User: The target is an MTH1187 family thiamine-binding protein from an uncultured Bacteroides species.

Target sequence: MSVIMEFAIFPIDKGEHVSQYVKKVVEMIDTLPCKSQLTPMGTIVECDTMDECLAVISKANAILEQDAERVYCTATFDNKPGKKDQMEHKIKAVRGE

Starting minibinder: GPTWEDFMDVYGELASAVWEIEKTGDVDAPIRRVREVIERARRYGYTLEELRKIERAMLPAFPERVRARVQREIREVIESS

Structure prediction before any mutation:
């Protein structure tokens, strides 16, 4: 069904300028179809799959590592996978079993 | 309560402290700034639970040799009433 990720990613070596770099990440996230929200604890992103959440992190890291000597990222995930029984049942029905 | 800009102030200052300790070896001044930013975070309206979450998230970014001291300094601010 959905994976909710709360994450924060930022360059370690940019001192007072950290926000201008993180702004690039926020702008990239805004271009994605995933629902997102900025909060006082980081960014919440809701994706359909865990792989999509990991891709968001990978893209964010790629943006920052172009200019940063060290990038730090934290993430927590609440994964409520699709109804496995319903997916398995549907797969069996398609195969004519 | 706190804003995303307040979050950036807190994490930015913590990141700055990490970098200074890592690159210069100075410990006292950056840890003092860590303490100051956590005090500021309380004034922004972060709850004790939120501050503990920030501590857990950022502590591994600090060099291992200073983690116990950083944790102690943060906890003193968080747990003061």
């Amino acid at each position: 069904m959905s994976v909710i990720m709360e994450f924060a990613i930022f360059p370690i070596d940019k001192g007072e300028h950290v926000s201008q770099y993180v702004k690039k990440v926020v702008e990239m996230i805004d271009t994605l179809p995933c629902k997102s929200q900025l909060t006082p604890m980081g960014t919440i992103v809701e994706c359909d799959t865990m792989d999509e959440c990991l891709a968001v992190i990978s893209k964010a890291n790629a943006i920052l590592e172009q200019d940063a000597e060290r990038v730090y990222c934290t993430a927590t995930f609440d994964n409520k996978p699709g109804k496995k029984d319903q997916m398995e049942h549907k797969i069996k029905a398609v195969r004519g079993e | 309560g706190p804003t995303w800009e307040d979050f950036m102030d807190v994490y930015g200052e913590l990141a700055s402290a990490v970098w200074e300790i890592e690159k210069t070896g100075d410990v006292d001044a950056p840890i003092r700034r860590v303490r100051e930013v956590i005090e500021r975070a309380r004034r922004y309206g972060y709850t004790l639970e939120e501050l503990r979450k920030i501590e857990r998230a950022m502590l591994p970014a600090f060099p291992e040799r200073v983690r116990a001291r950083v944790q102690r300094e943060i906890r003193e601010v968080i747990e003061s009433s």

Model: All structures and binding effects here are computed predictions, not experimental measurements.

User: What does G12M+E50D+K53F+A61V do? In binder helix 1, G12 grazes target G15 and V18. In helix 3, E50 and K53 touch target M41, K53 pairs with target E6, and A61 meets target R70 and Y72.

Model: The mutant scores far below the starting design and has no reliable pose. Crowding or the lost salt bridge could be responsible.

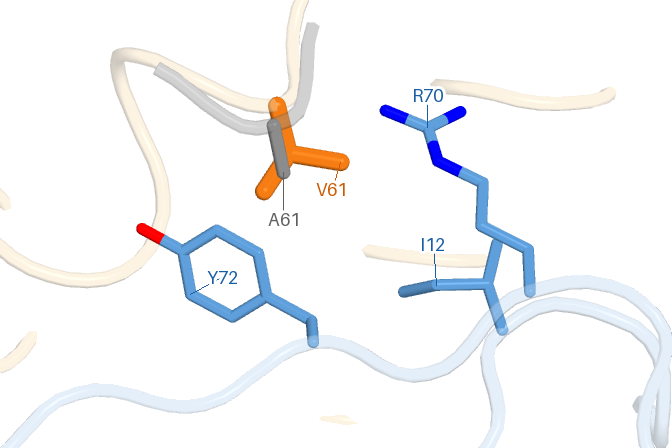
A61V beside target I12, R70 and Y72, with the old side chain gray, the new orange and the target blue. The close-ups each come from a single predicted structure, whose polar contacts are dashed; some don't hold up in repeat predictions, and the text doesn't count them.

User: And W4F+M8L, in helix 1? W4 touches target V22 and L38; M8 touches target V18, S19 and V22.

Model: The modelled interaction gets stronger, making this the parent sequence. F4 additionally reaches target V26 and G42, L8 keeps target S19 and V22, and binder E5 gains a salt bridge to target K23. The smaller ring may fit this hydrophobic patch better, though either change could contribute.

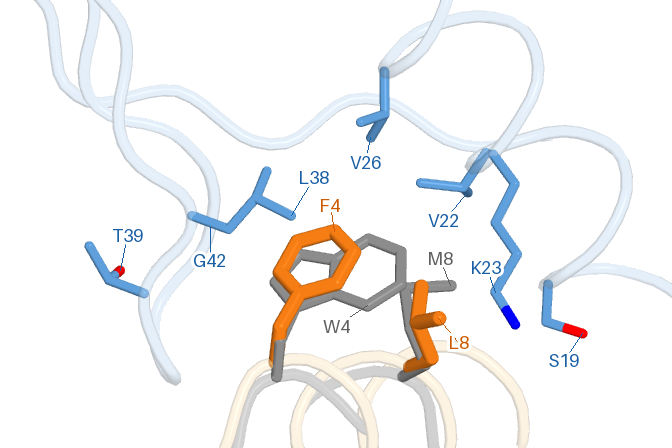
W4F+M8L beside target S19, V22, V26 and L38.

User: What about F7Y+S16A, also in helix 1? F7 rests on target A8, P40, M41 and G42; S16 grazes target I12.

Model: It scores below the parent sequence. Y7 keeps the same partners and A16 remains peripheral, so the contacts don't explain the drop.

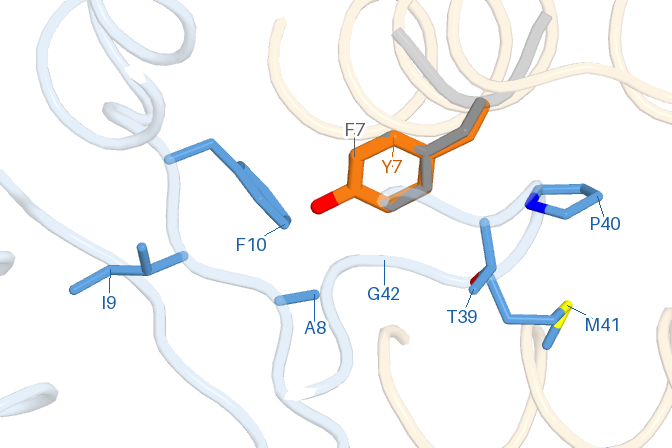
F7Y beside target A8, P40 and M41.

User: How does T3Y+F4L fare? T3, in the opening loop, brushes target P40; F4 contacts target V22, V26, L38 and G42.

Model: It is far less likely to bind, by the model. Y3 lies against target L38 through P40, while L4 touches only target K23 and L38. Binder Y46 loses its hydrogen bond to target P40, suggesting disruption beyond the missing ring.

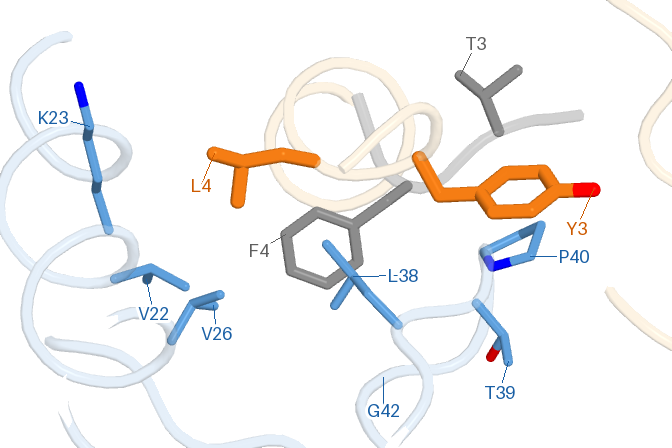
T3Y+F4L beside target V26, L38 and P40.

User: And P2Q+A15W? Loop residue P2 touches target P40; A15, in helix 1, touches target F10 and I12.

Model: This scores far below the parent sequence, with no dependable placement. Tryptophan may be too large for the space alanine occupies.

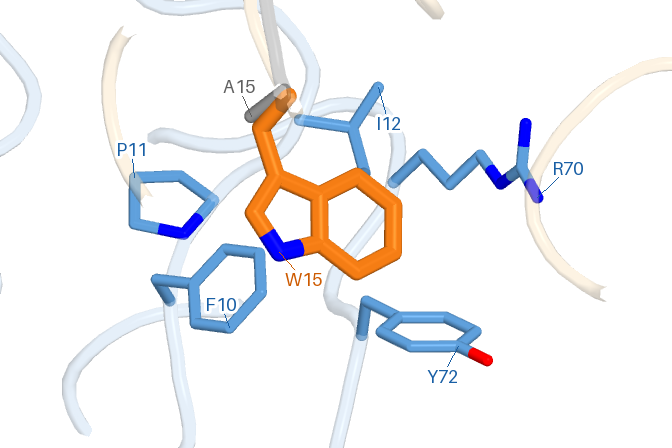
A15W overlaid on the earlier pose, near target F10 and I12.

User: What of F4Y+F7W+Y46F+A61R? F4 and F7 share target G42, loop residue Y46 hydrogen-bonds to target P40's backbone, and A61 touches target Y72.

Model: The modelled interaction gets much weaker, and the pose is uncertain. Y46F removes the hydrogen-bonding hydroxyl and the other changes add bulk; either could hurt.

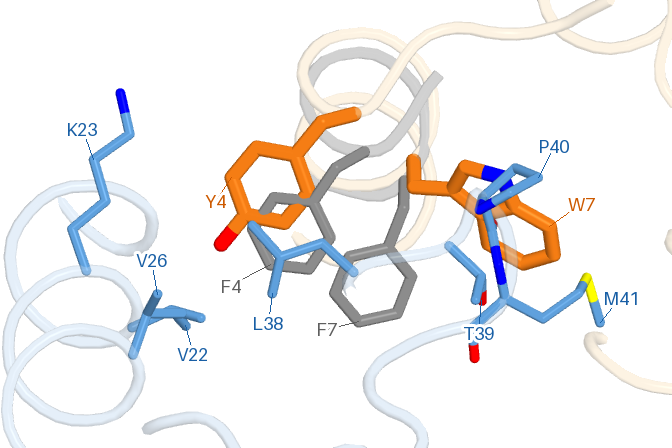
F4Y+F7W overlaid on the earlier pose, near target V22, L38 and P40.

User: And F7G+V18I? F7 covers target A8 and P40 through G42; binder V18, in helix 1, touches target I12.

Model: This mutant is more likely to bind, by the model, and becomes the parent sequence. G7 only skims target P40, I18 keeps target I12, and binder E5 loses its salt bridge. Binder Y11 now reaches target A8 and M41, hydrogen-bonding to the latter's backbone. Removing the ring plausibly makes room for that tyrosine, although V18I may also help.

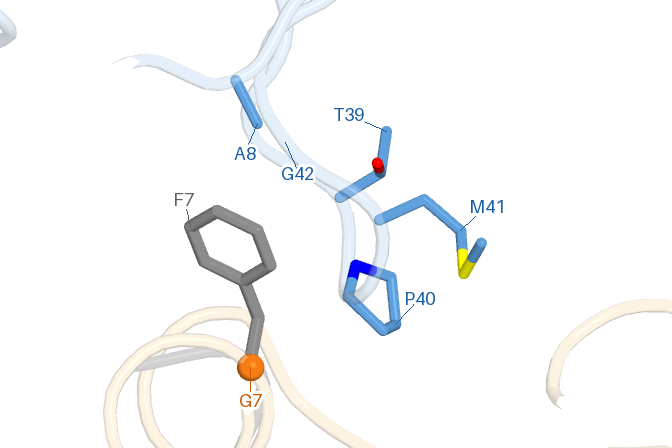
F7G beside target A8, P40 and M41.

User: What does E5D+R33K+K53R+I54L do? E5 in helix 1 and R33 in helix 2 lack steady partners. In helix 3, K53 pairs with target E6 and, like I54, touches target M41.

Model: It scores above the parent sequence and replaces it. D5 and K33 form salt bridges with target K23 and E16, respectively. R53 keeps both partners, while L54 eases off target M41. The added charge pairs may outweigh binder E13's new proximity to like-charged target E16.

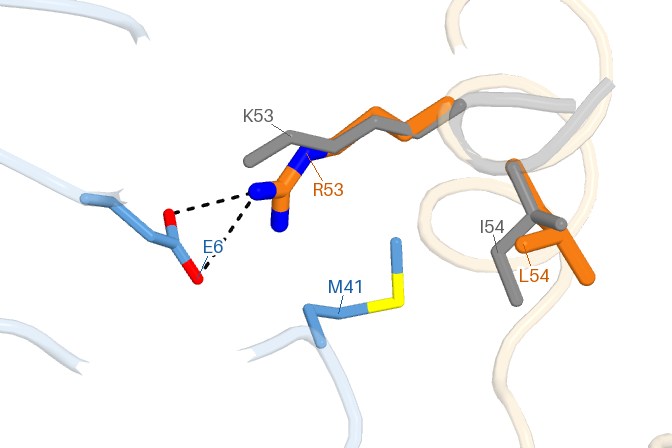
K53R+I54L beside target E6 and M41.

User: How about T3I+Y11I+G12T+I18E? T3 and G12 make glancing contacts, Y11 meets target A8, F10 and M41, and I18 meets target I12.

Model: Binding is far less likely, by the model, and no trustworthy pose emerges. Losing tyrosine's ring and hydroxyl could be costly, as could placing a charge against hydrophobic target I12.

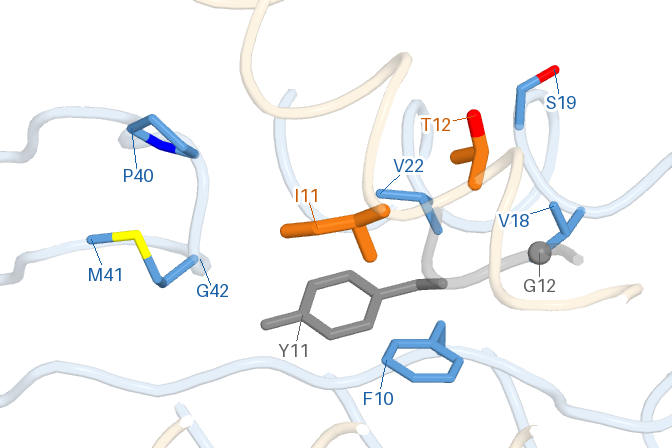
Y11I+G12T beside target F10, V18 and M41.

User: And T3M+S16Q+W19F+R53D? T3 brushes target P40, S16 touches target E16, and R53 pairs with target E6. W19, in helix 1, spans target I12, D13, E69 and R70.

Model: The mutant scores far below the parent sequence. M3 has no steady partner, Q16 meets target G15, and F19 retains only target D13. D53 loses the salt bridge and may be repelled by target E6.

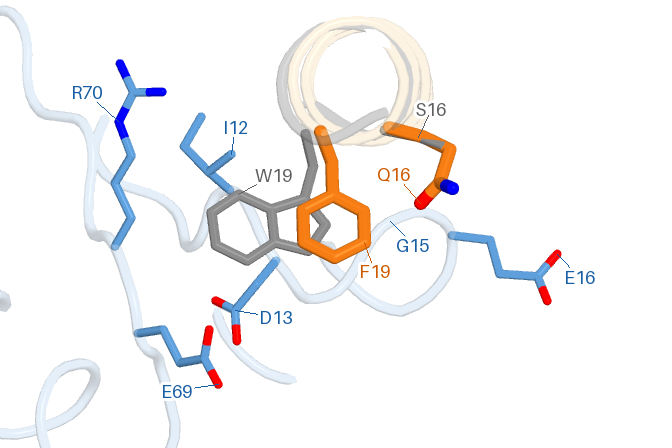
S16Q+W19F beside target I12, D13 and E16.

User: What about G7Y+L54A? G7 skims target P40, and L54 skims target M41.

Model: The modelled interaction gets much weaker. Y7 contacts target A8 and P40 through G42, and A54 still skims target M41. However, binder D5 loses its salt bridge and L8 loses target V18, suggesting that the ring shifts helix 1. Alanine might also support the binder's fold less well.

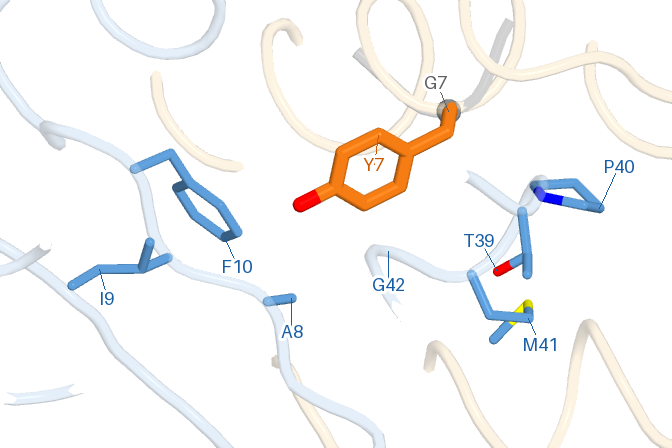
G7Y beside target A8, P40 and M41.

User: And F4L+M58I? F4 now touches target V26, L38, T39 and G42; M58, in helix 3, touches target F10 and Y72.

Model: It is less likely to bind, by the model. L4 keeps only target L38 and T39, and I58 just grazes target Y72. Both replacements seem to lack the reach of the originals.

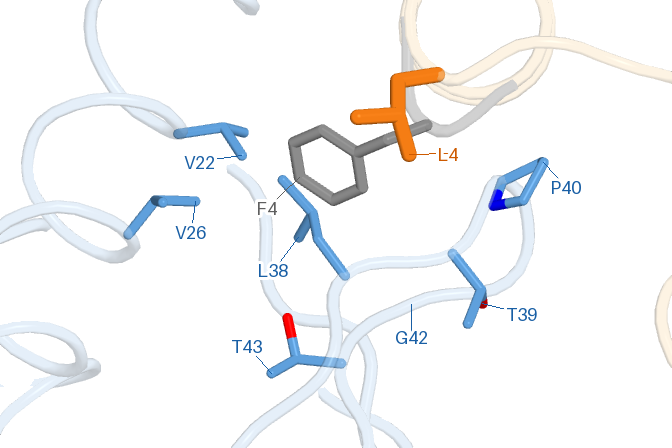
F4L beside target V26, L38 and G42.

User: What about F4L+W19Y? F4 has those same partners, and W19 spans target I12, D13, E69 and R70.

Model: This scores below the parent sequence. L4 again loses target V26 and G42, and Y19 keeps only target I12 and D13. A new salt bridge from binder K23 to target E69 apparently cannot make up for the reduced packing.

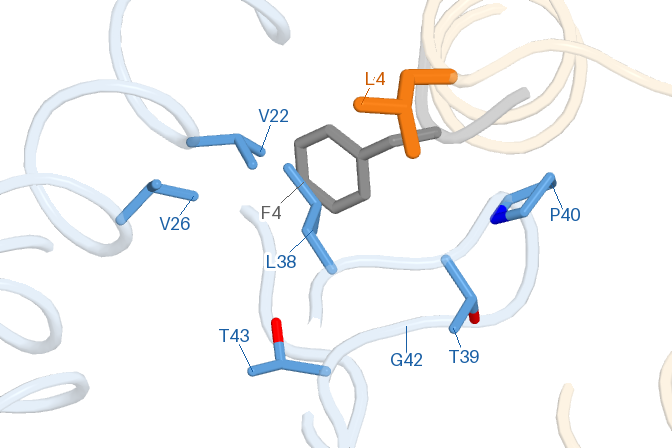
F4L beside target V26, L38 and T39.

User: How does L8A+I18L+Y46L+R53S fare? L8 touches target V18, S19 and V22, and I18 touches target I12. Y46 hydrogen-bonds to target P40, and R53 pairs with target E6.

Model: By the model, it is much less likely to bind. L18 keeps target I12, but A8 merely brushes target H17, and L46 and S53 only graze target M41. Losing packing, a hydrogen bond and a salt bridge together probably explains it.

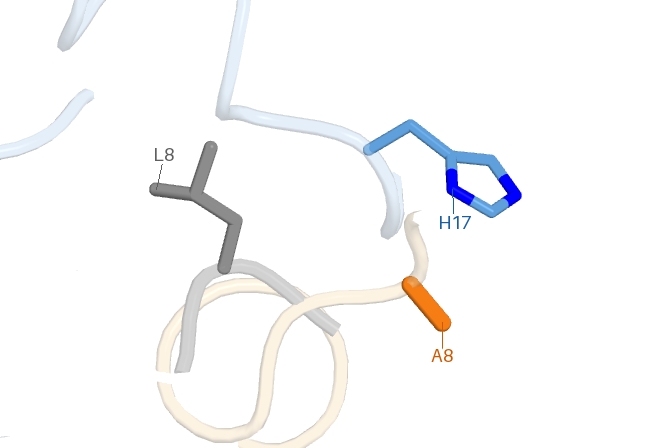
L8A near target H17, with the old binder overlaid on the new pose.

User: And T3L+L8Y+A15F+W19H? T3 skims target P40, L8 rests on target V18, S19 and V22, and A15 and W19 share target I12.

Model: It scores far below the parent sequence and cannot be placed reliably. Rings at binder positions 8 and 15 may crowd the interface, while histidine offers less surface than tryptophan.

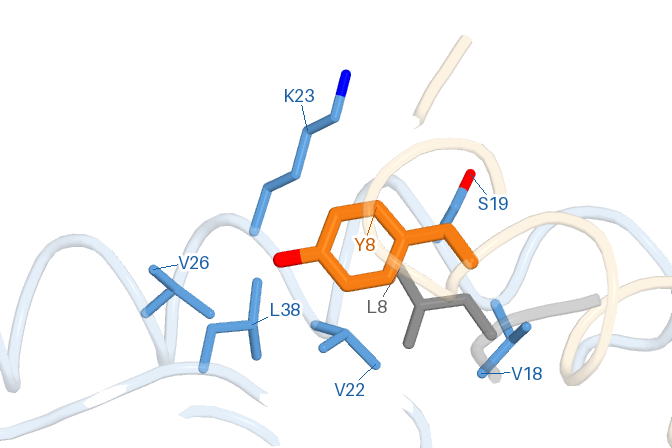
L8Y beside target V18, S19 and V22.

User: What does P2V+A61M do? P2 touches target P40; A61 touches target Y72 and hydrogen-bonds through its backbone to target R70.

Model: The modelled interaction gets far weaker, leaving the pose unresolved. Every enlargement of A61 accompanies this result, suggesting limited room, but so does every replacement of P2.

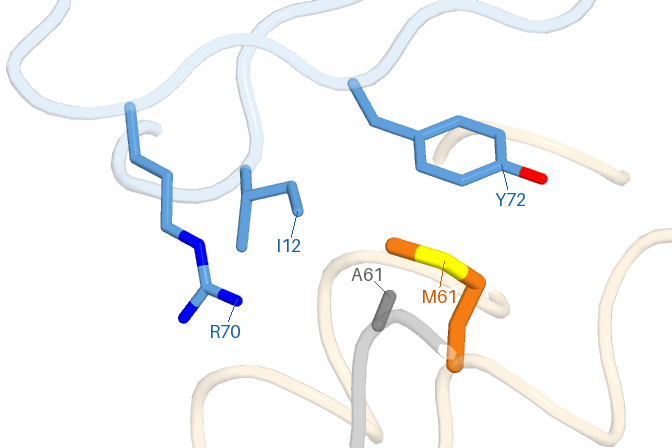
A61M beside target I12, R70 and Y72.

User: And F4I+K33H+L54I+M58H? F4 sits on the patch around target L38, K33 pairs with target E16, L54 skims target M41, and M58 spans target F10 and Y72.

Model: This mutant scores far below the parent sequence. I54 regains packing against target M41, but I4 misses target V26 and G42, and H58 misses target Y72. The salt bridges from binder positions 5 and 33 also vanish, so the losses probably add up.

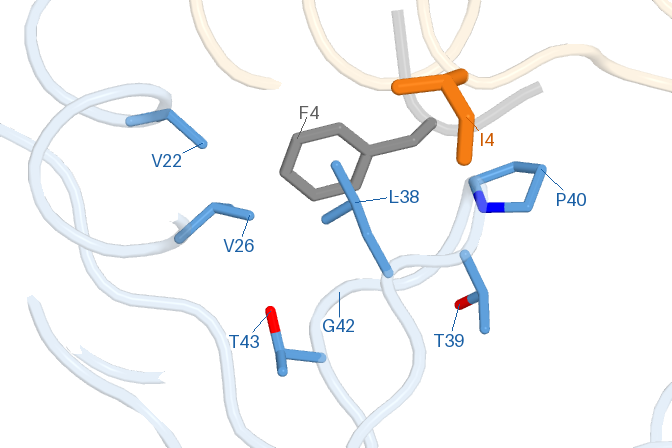
F4I beside target V26, L38 and P40.

User: What about G7F+V27E? G7 brushes target P40; binder loop residue V27 has no steady target contact.

Model: The modelled interaction gets weaker. E27 finds no partner, while F7 contacts target A8 and P40 through G42. As with G7Y, binder D5 loses its salt bridge and L8 loses target V18, again suggesting that a ring here displaces its neighbours.

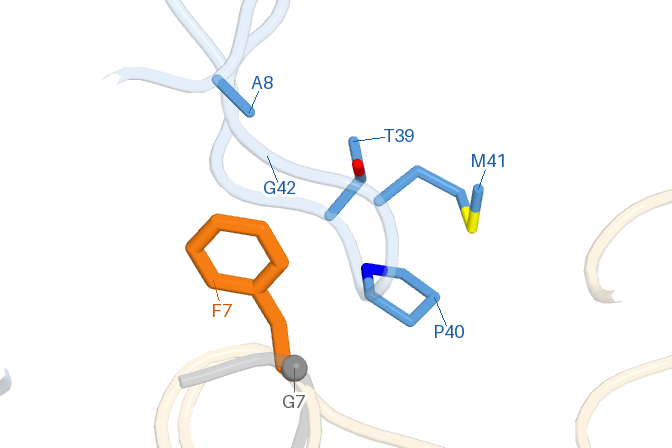
G7F beside target A8, P40 and M41.

User: Which design is best overall?

Model: The one carrying W4F+E5D+F7G+M8L+V18I+R33K+K53R+I54L scores far above the start and has a confidently predicted interface.

Its sequence: GPTFDDGLDVYGELASAIWEIEKTGDVDAPIRKVREVIERARRYGYTLEELRRLERAMLPAFPERVRARVQREIREVIESS

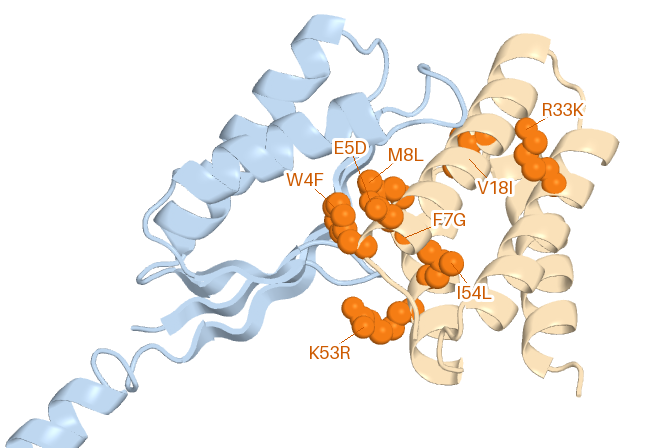
The final complex, with the target pale blue, the binder pale orange and changed side chains as orange spheres.

User: What does this target want from a binder?

Model: The predictions favor a closely fitted, largely hydrophobic face on helix 1: F4 against target V26 and L38, L8 against target V18 and V22, Y11 against target F10 and M41, and I18 and the broad W19 ring over target I12. Glycine at binder position 7 appears to leave room for Y11.

Elsewhere, they favor binder P2 and the hydrogen-bonding Y46 at target P40, and flexible M58 across target F10 and Y72. Binder D5, E22, K33 and R53 supply opposite charges for target K23, R70, E16 and E6, respectively.

Because every mutant combines changes, individual preferences remain inferences. The predictions argue against putting a ring back at binder position 7, enlarging A15 or A61, swapping F4 for an aliphatic residue, shrinking W19, or removing the positive charge at position 53.